# Mutating a minibinder against the antidote protein HigA

The target was a HigA family addiction module antidote protein from Pseudomonadota.

Target sequence: MVTTAWHQLSATQGTPPGVPPRAPWHPGHFLNRNYLAPMGLSQTNAARLLGVSRRRLHELVRGQRSMTPDTAIRCALVFRSDATFWLALQAAWDNFQAWKLLRSRPGHAPGIR

Starting binder sequence: QSQAELYEERVNLLDKAIKELMKEVKKGAAAGKAYLKKLRKSLKKITSSKRLQNFVIGSAESVYKRMVAQ

Co-folded model of the target and the binder:
Amino acid sequence: MVTTAWHQLSATQGTPPGVPPRAPWHPGHFLNRNYLAPMGLSQTNAARLLGVSRRRLHELVRGQRSMTPDTAIRCALVFRSDATFWLALQAAWDNFQAWKLLRSRPGHAPGIR
Amino acid sequence: QSQAELYEERVNLLDKAIKELMKEVKKGAAAGKAYLKKLRKSLKKITSSKRLQNFVIGSAESVYKRMVAQ
């Protein structure tokens, strides 16, 4: 039956193409780990440099806010990084979270039988 | 190569570079600068992608400058 094939491929295979095989870093966690903390930047000073509110940066660093194109461009300008890199981090995070959700849905989730 | 594989390569290279840079800068600014020269050379051996090389080197140099400016 048609639903069986998709469910069993999804449940018994590794992650689909484009989905990280292991939990990726949230882009905000990566920003803090590899830029803010090593540079000795407080969230207050980093927010000022980026031109965003301290609350917006705090939520991003805690993984509670998405790395948007606006924020990615600001990071590229301030830290001389690549805006497409930040968006790729966000996409990897989103794909992984969506994959986890698809696997966990009751009644419609892929299952191991 | 898929986007997930390209992402993972960039993440791993930069994360390793920053960790080693922090370790070297603790020894002194000169050690950190020497590491950046080695990093540039090793990246040319790892990948032919100038975009990836410039990304990792540019980010590491930016972090280095702020670390030593303190």
């Amino acid at each position: 039956m048609v639903t069986t094939a998709w469910h069993q491929l999804s449940a018994t295979q590794g992650t689909p193409p484009g989905v990280p095989p292991r939990a990726p870093w949230h882009p905000g966690h990566f920003l803090n780990r590899n830029y803010l903390a090593p540079m000795g930047l407080s969230q207050t000073n980093a927010a000022r440099l980026l031109g965003v509110s301290r609350r917006r940066l705090h939520e991003l660093v805690r993984g509670q806010r998405s790395m948007t194109p606006d924020t990615a461009i600001r990071c590229a300008l301030v830290f001389r990084s690549d805006a497409t890199f930040w968006l790729a981090l966000q996409a990897a995070w989103d794909n992984f979270q969506a994959w986890k959700l698809l696997r966990s849905r009751p009644g419609h989730a892929p299952g191991i039988r | 190569q898929s986007q997930a594989e390209l992402y993972e390569e960039r993440v791993n290279l930069l994360d390793k570079a920053i960790k080693e840079l922090m370790k070297e800068v603790k020894k002194g600014a000169a050690a950190g600068k020497a590491y950046l020269k080695k990093l540039r050379k090793s990246l040319k051996k790892i990948t032919s992608s100038k975009r990836l090389q410039n990304f990792v080197i540019g980010s590491a140099e930016s972090v280095y400058k702020r670390m030593v400016a303190q």

All structures and changes in binding described here were predicted by computer, and none was measured.

## Round 1: Y7W

Tyr7, in the binder's first helix, lay against the target's Ala88, Leu89 and Ala92. Replacing it with tryptophan had a negative predicted effect, so the starting design remained the reference, the best design so far. The variant could not be placed reliably on the target, perhaps because the larger ring did not fit.

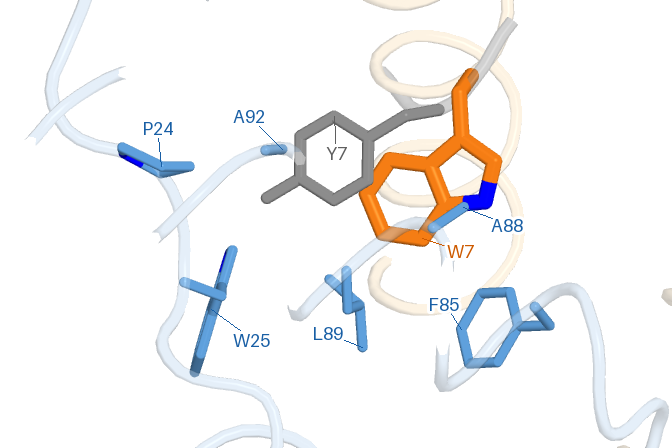
Y7W, with the old side chain in gray, the new one in orange and target residues, including Ala88, Leu89 and Ala92, in blue. Only one of the repeated predictions is pictured each time, with dashes for its possible hydrogen bonds; the discussion ignores those that don't recur across predictions.

## Round 2: V63S

Serine replaced Val63, which sat in the binder's third helix against the target's Tyr35 and Met39. The predicted effect was strongly negative, and the mutation was dropped. No dependable binding arrangement emerged. A small, polar side chain probably covered this hydrophobic patch poorly.

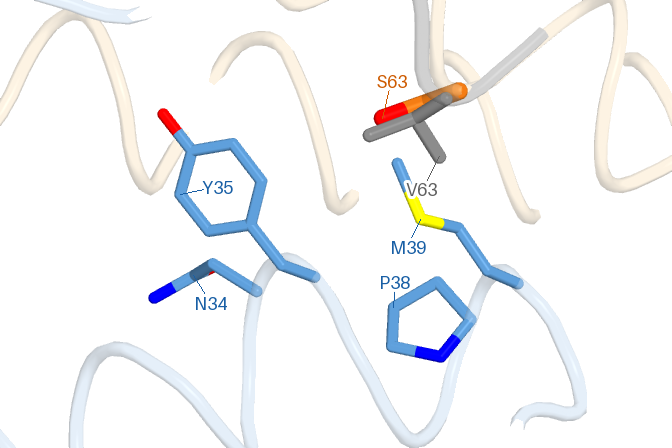
V63S laid onto the earlier design's pose, near target residues Tyr35 and Met39.

## Round 3: R10S and S62V

The binder's Arg10 touched the target's Phe85, while its Ser62 hydrogen-bonded to the target backbone at Phe79. Together, R10S and S62V had a strongly positive predicted effect and gave a new reference.

Ser10 still touched Phe85, and Val62 rested against the target's Phe79 and Arg80. The binder's Phe55 and Arg66 also reached target residues Ser81 and Leu41, respectively. Nonpolar packing at position 62 may have been worth more than the hydrogen bond, but neither mutation was tested alone.

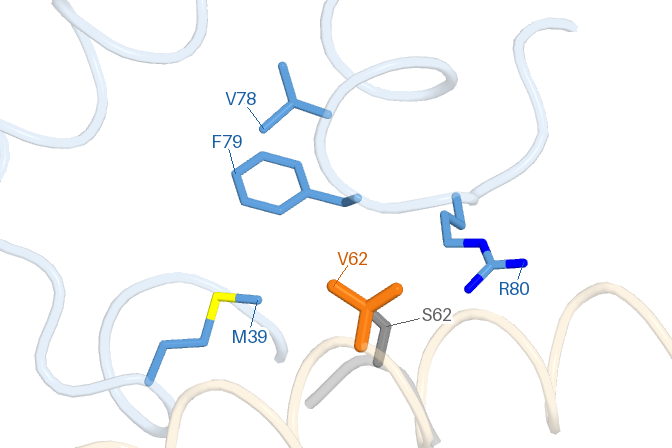
S62V beside target residues Met39, Val78, Phe79 and Arg80.

## Round 4: Q3F and Y7R

In the binder's first helix, phenylalanine replaced Gln3, which had no lasting target contact, and arginine replaced Tyr7, which touched the target's Ala88. The pair's predicted effect was negative, and neither was kept.

Phe3 found no steady partner, while Arg7 lay along the target's Ala88, Leu89 and Ala92. A charge may have suited this nonpolar surface poorly, although Q3F could have shared the blame.

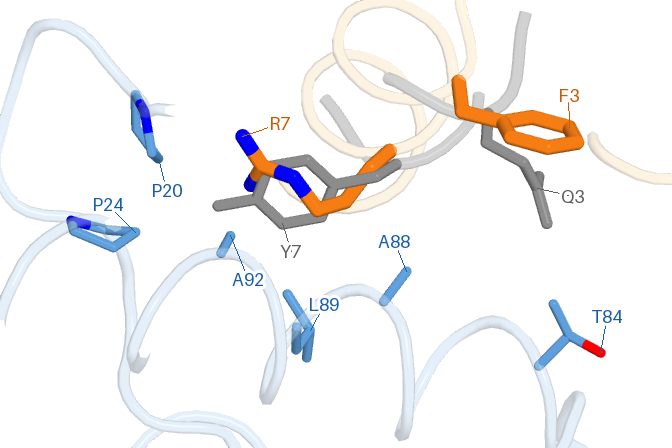
Y7R and Q3F, with target residues including Ala88, Leu89 and Ala92.

## Round 5: Q70Y

The binder's last residue, Gln70, hydrogen-bonded to the target backbone at Met39. With tyrosine there, the predicted effect was strongly negative, and the reference stood.

Tyr70 made no stable contact, and the binder's Ser10 lost touch with the target's Phe85. Trading a hydrogen bond for a bulky ring with no partner may have contributed, but the contacts did not fully explain so large a loss.

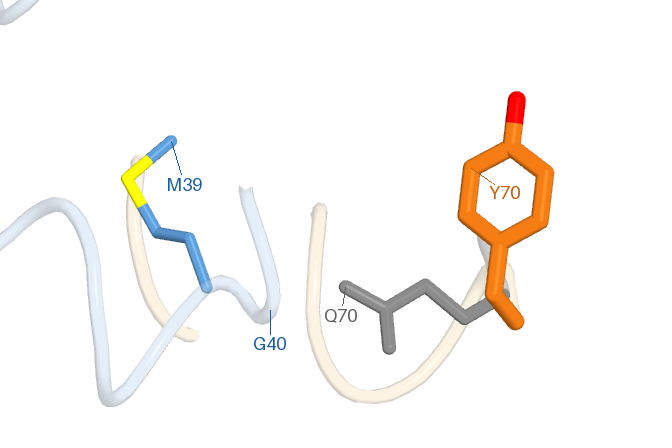
Q70Y near target residues Met39 and Gly40.

## Round 6: Q3H and V62F

Histidine replaced the binder's Gln3, which lacked a steady partner, and phenylalanine replaced Val62, which touched the target's Phe79 and Arg80. The predicted effect was roughly neutral, leaving the reference unchanged.

His3 stayed unengaged. Phe62 kept valine's contacts and added the target's Met39, while the binder's Tyr7 lost the target's Ala88. Position 62 seemed to tolerate a larger hydrophobic group, though a gain and a loss may have cancelled.

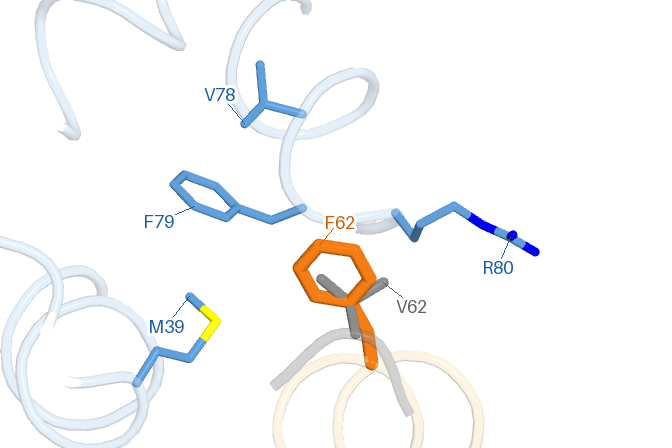
V62F among target residues Met39, Phe79 and Arg80.

## Round 7: F55E

Phe55, in the binder's third helix, lay over the target's Ser81, Asp82 and Phe85. Mutation to glutamate produced a large negative predicted effect and was discarded.

Glu55 still touched Phe85 but brought its negative charge close to Asp82, and the binder's Val63 lost contact with the target's Tyr35. Charge repulsion probably compounded the loss of aromatic packing.

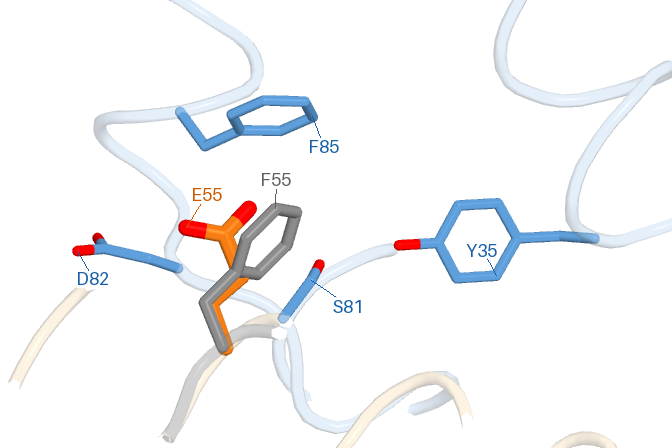
F55E with target residues Tyr35, Ser81, Asp82 and Phe85.

## Round 8: M22W

Tryptophan replaced Met22, a residue of the binder's first helix that rested on the target's Pro38. The predicted effect was strongly negative, so methionine stayed.

Trp22 only grazed Pro38, although the binder's Met67 now reached it. A flexible methionine could presumably settle against the proline in a way that a rigid indole could not.

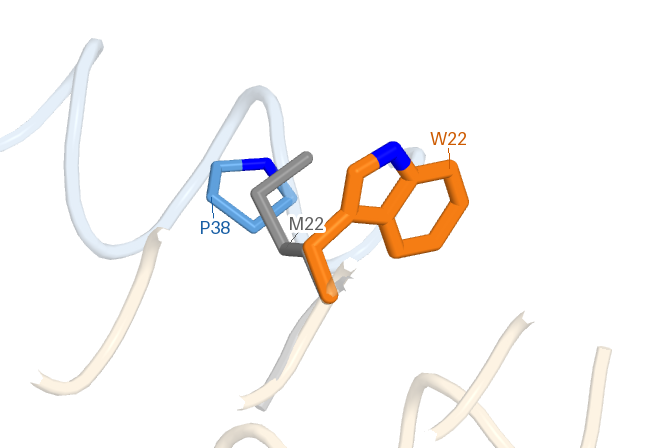
M22W beside target residue Pro38.

## Round 9: V11A

Val11, in the binder's first helix, contacted the target's Trp25, Phe30, Phe85 and Leu89. Trimming it to alanine had a positive predicted effect, and this variant became the reference.

Ala11 kept only Phe30 and Phe85, and the binder's Ser10 lost Phe85. However, the binder's Asn12 now hydrogen-bonded to Trp25, and its Asp15 packed against the same residue. The smaller side chain may have let the helix sit more comfortably against this aromatic cluster.

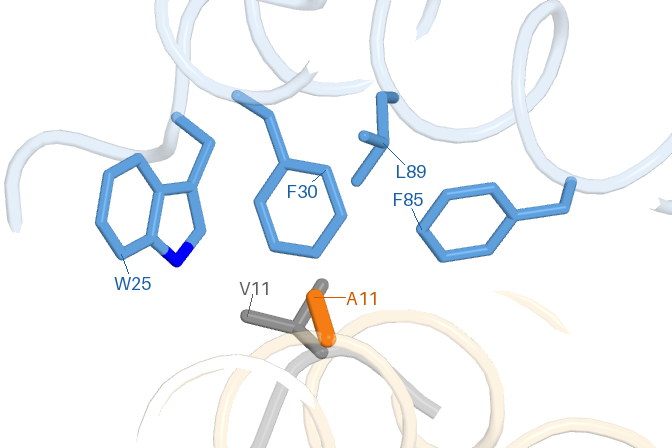
V11A among target residues Trp25, Phe30, Phe85 and Leu89.

## Round 10: L14M

One helical turn along, the binder's Leu14 touched the target's Phe30 and Tyr35. For methionine in its place the predicted effect was negative, and leucine was retained.

Met14 had the same partners, while the binder's Glu8, Ala11 and Met67 gained contacts with the target's Pro24, Trp25 and Pro38, respectively. These contacts did not explain the decline. Leucine's branched, less flexible shape may simply have fitted better.

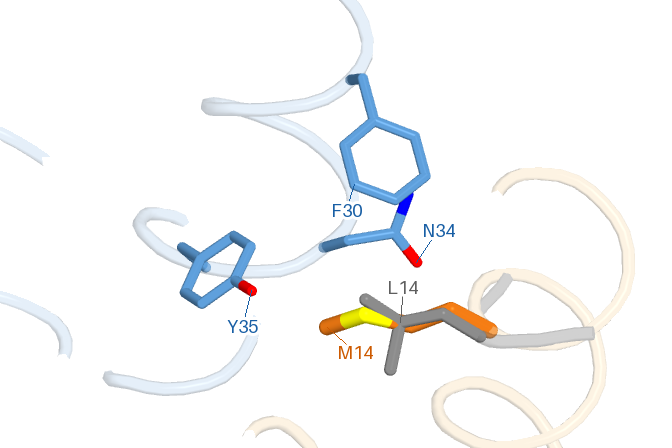
L14M with target residues Phe30, Asn34 and Tyr35.

## Round 11: R66W

Arg66, in the binder's third helix, lay against the target's Met39 and Leu41. Tryptophan here gave a positive predicted effect and was carried into the reference.

Trp66 held both contacts and extended to the target's Leu49. Elsewhere, the binder's Glu8 met the target's Pro24 and hydrogen-bonded to the backbone of Trp25, a residue the binder's Ala11 now also touched. A broad ring probably matched the methionine and leucines better than a charged side chain had.

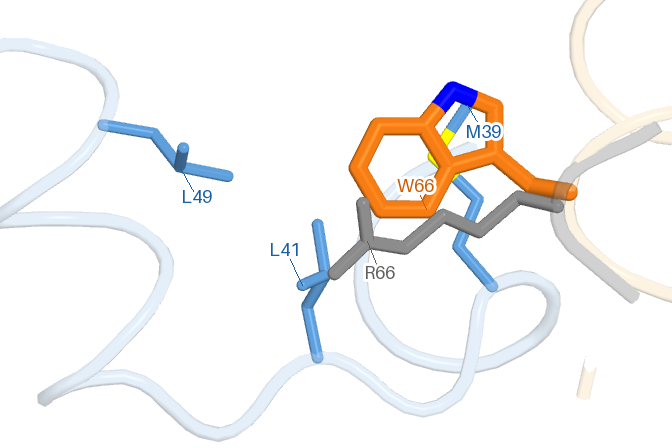
R66W beside target residues Met39, Leu41 and Leu49.

## Round 12: Y7M and V63G

The binder's Tyr7, now touching the target's Thr84, Phe85 and Ala88, became methionine, and its Val63, touching the target's Tyr35 and Met39, became glycine. The combined predicted effect was strongly negative, and both were dropped.

The binder's placement was too uncertain to read contacts from. Glycine removes a side chain and tends to loosen helices, so V63G was a plausible cause, in line with round 2, but its share could not be separated from that of Y7M.

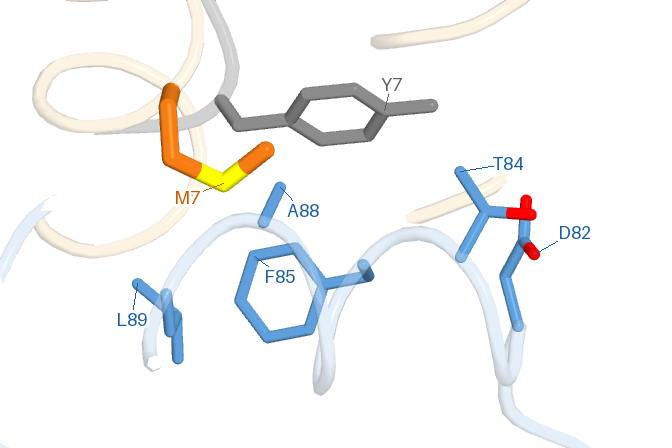
Y7M with target residues including Thr84, Phe85 and Ala88.

## Round 13: A11V

This mutation restored valine at binder position 11, where alanine touched the target's Trp25, Phe30 and Phe85. A strongly negative predicted effect followed, and alanine stayed.

Val11 kept Phe30 and Phe85 but lost Trp25, and the binder shifted. Its Glu8 parted from the target's Pro24 and Trp25, and its Tyr7 from the target's Thr84. New packing by the binder's Ser10, Phe55 and Ser59 evidently did not compensate. Together with round 9, this suggested that valine was too bulky here.

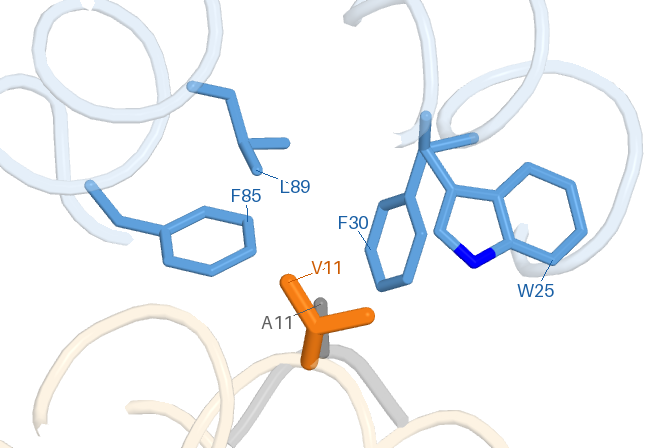
A11V among target residues Trp25, Phe30, Phe85 and Leu89.

## Round 14: A69K

Lysine replaced Ala69, which ended the binder's third helix and had no persistent target contact. The predicted effect was negligible, and the reference was kept. Lys69 likewise found no partner, which probably explained the indifference.

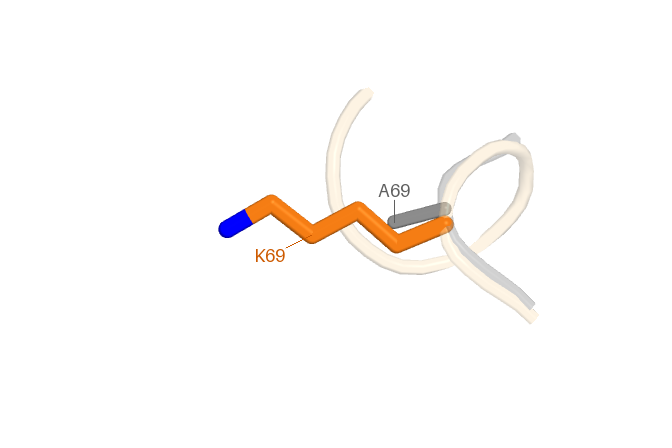
A69K, with no target residue close enough to be drawn.

## Round 15: V62I and Q70A

The binder's Val62 touched the target's Phe79 and Arg80, while its Gln70 by now only brushed the target's Met39. Changing them to isoleucine and alanine was about neutral in predicted effect, and neither was adopted.

Ile62 retained only Arg80, Ala70 had no steady contact, and the binder's Ser59 lost its hydrogen bond to the target's Tyr35. Unless the mutations offset each other, glutamine apparently contributed little at this stage.

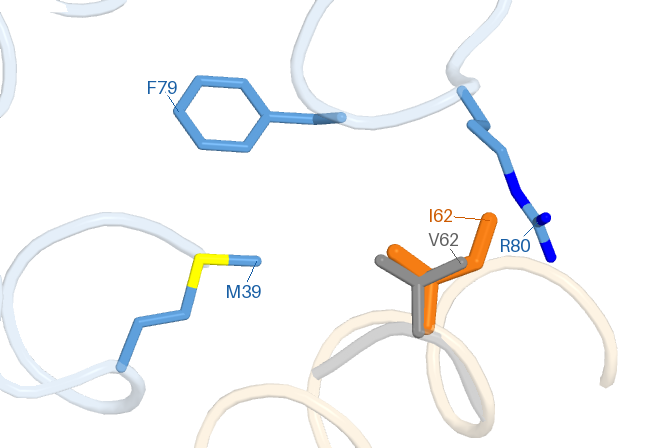
V62I near target residues Met39, Phe79 and Arg80.

## Round 16: L14H

Histidine replaced the binder's Leu14, which rested against the target's Phe30 and Tyr35. The predicted effect was strongly negative, and the reference stood.

His14 kept both partners and also packed against and hydrogen-bonded to the target's Asn34, while the binder's Asp15 lost its packing on that residue. The new bond probably could not repay the cost of placing a polar ring in a hydrophobic site.

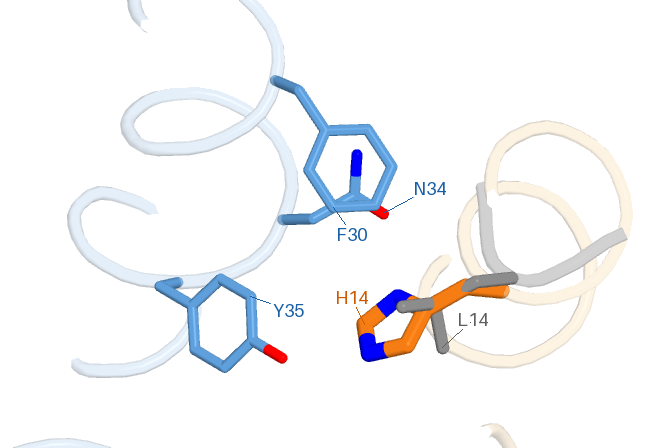
L14H with target residues Phe30, Asn34 and Tyr35.

## The final design and the target's preferences

The best design was the reference from round 11, carrying R10S, V11A, S62V and R66W. Its predicted binding was far better than that of the start, and its interface was modelled with confidence.

Final binder sequence: QSQAELYEESANLLDKAIKELMKEVKKGAAAGKAYLKKLRKSLKKITSSKRLQNFVIGSAEVVYKWMVAQ

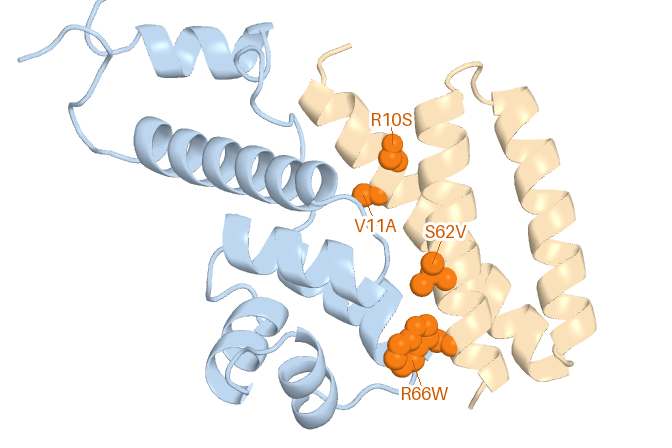
The final complex, with the target in pale blue, the binder in pale orange and side chains that differ from the start as orange spheres.

The binder's first and third helices carried the interface. On the first, the predictions favored a small alanine at position 11, facing the target's Trp25, Phe30 and Phe85, along with tyrosine at 7, leucine at 14 and a flexible methionine at 22. The binder's Glu8, Asn12 and Asp15 supplied polar contacts, including a salt bridge from Asp15 to the target's Arg33, but were never varied.

On the third helix, the predictions favored hydrophobic side chains: phenylalanine at 55 against the target's Phe85, valine at 63 against its Tyr35 and Met39, and tryptophan at 66 against its Met39, Leu41 and Leu49. Binder position 62 appeared to accept valine, isoleucine or phenylalanine, each tested alongside another mutation.

The predictions disfavored extra bulk at binder positions 7, 11, 22 and 70, polar residues at 14 and 63, and a negative charge beside the target's Asp82. Added contacts alone did not ensure better predicted binding, which seemed to depend more on matching each side chain's size and polarity to its site.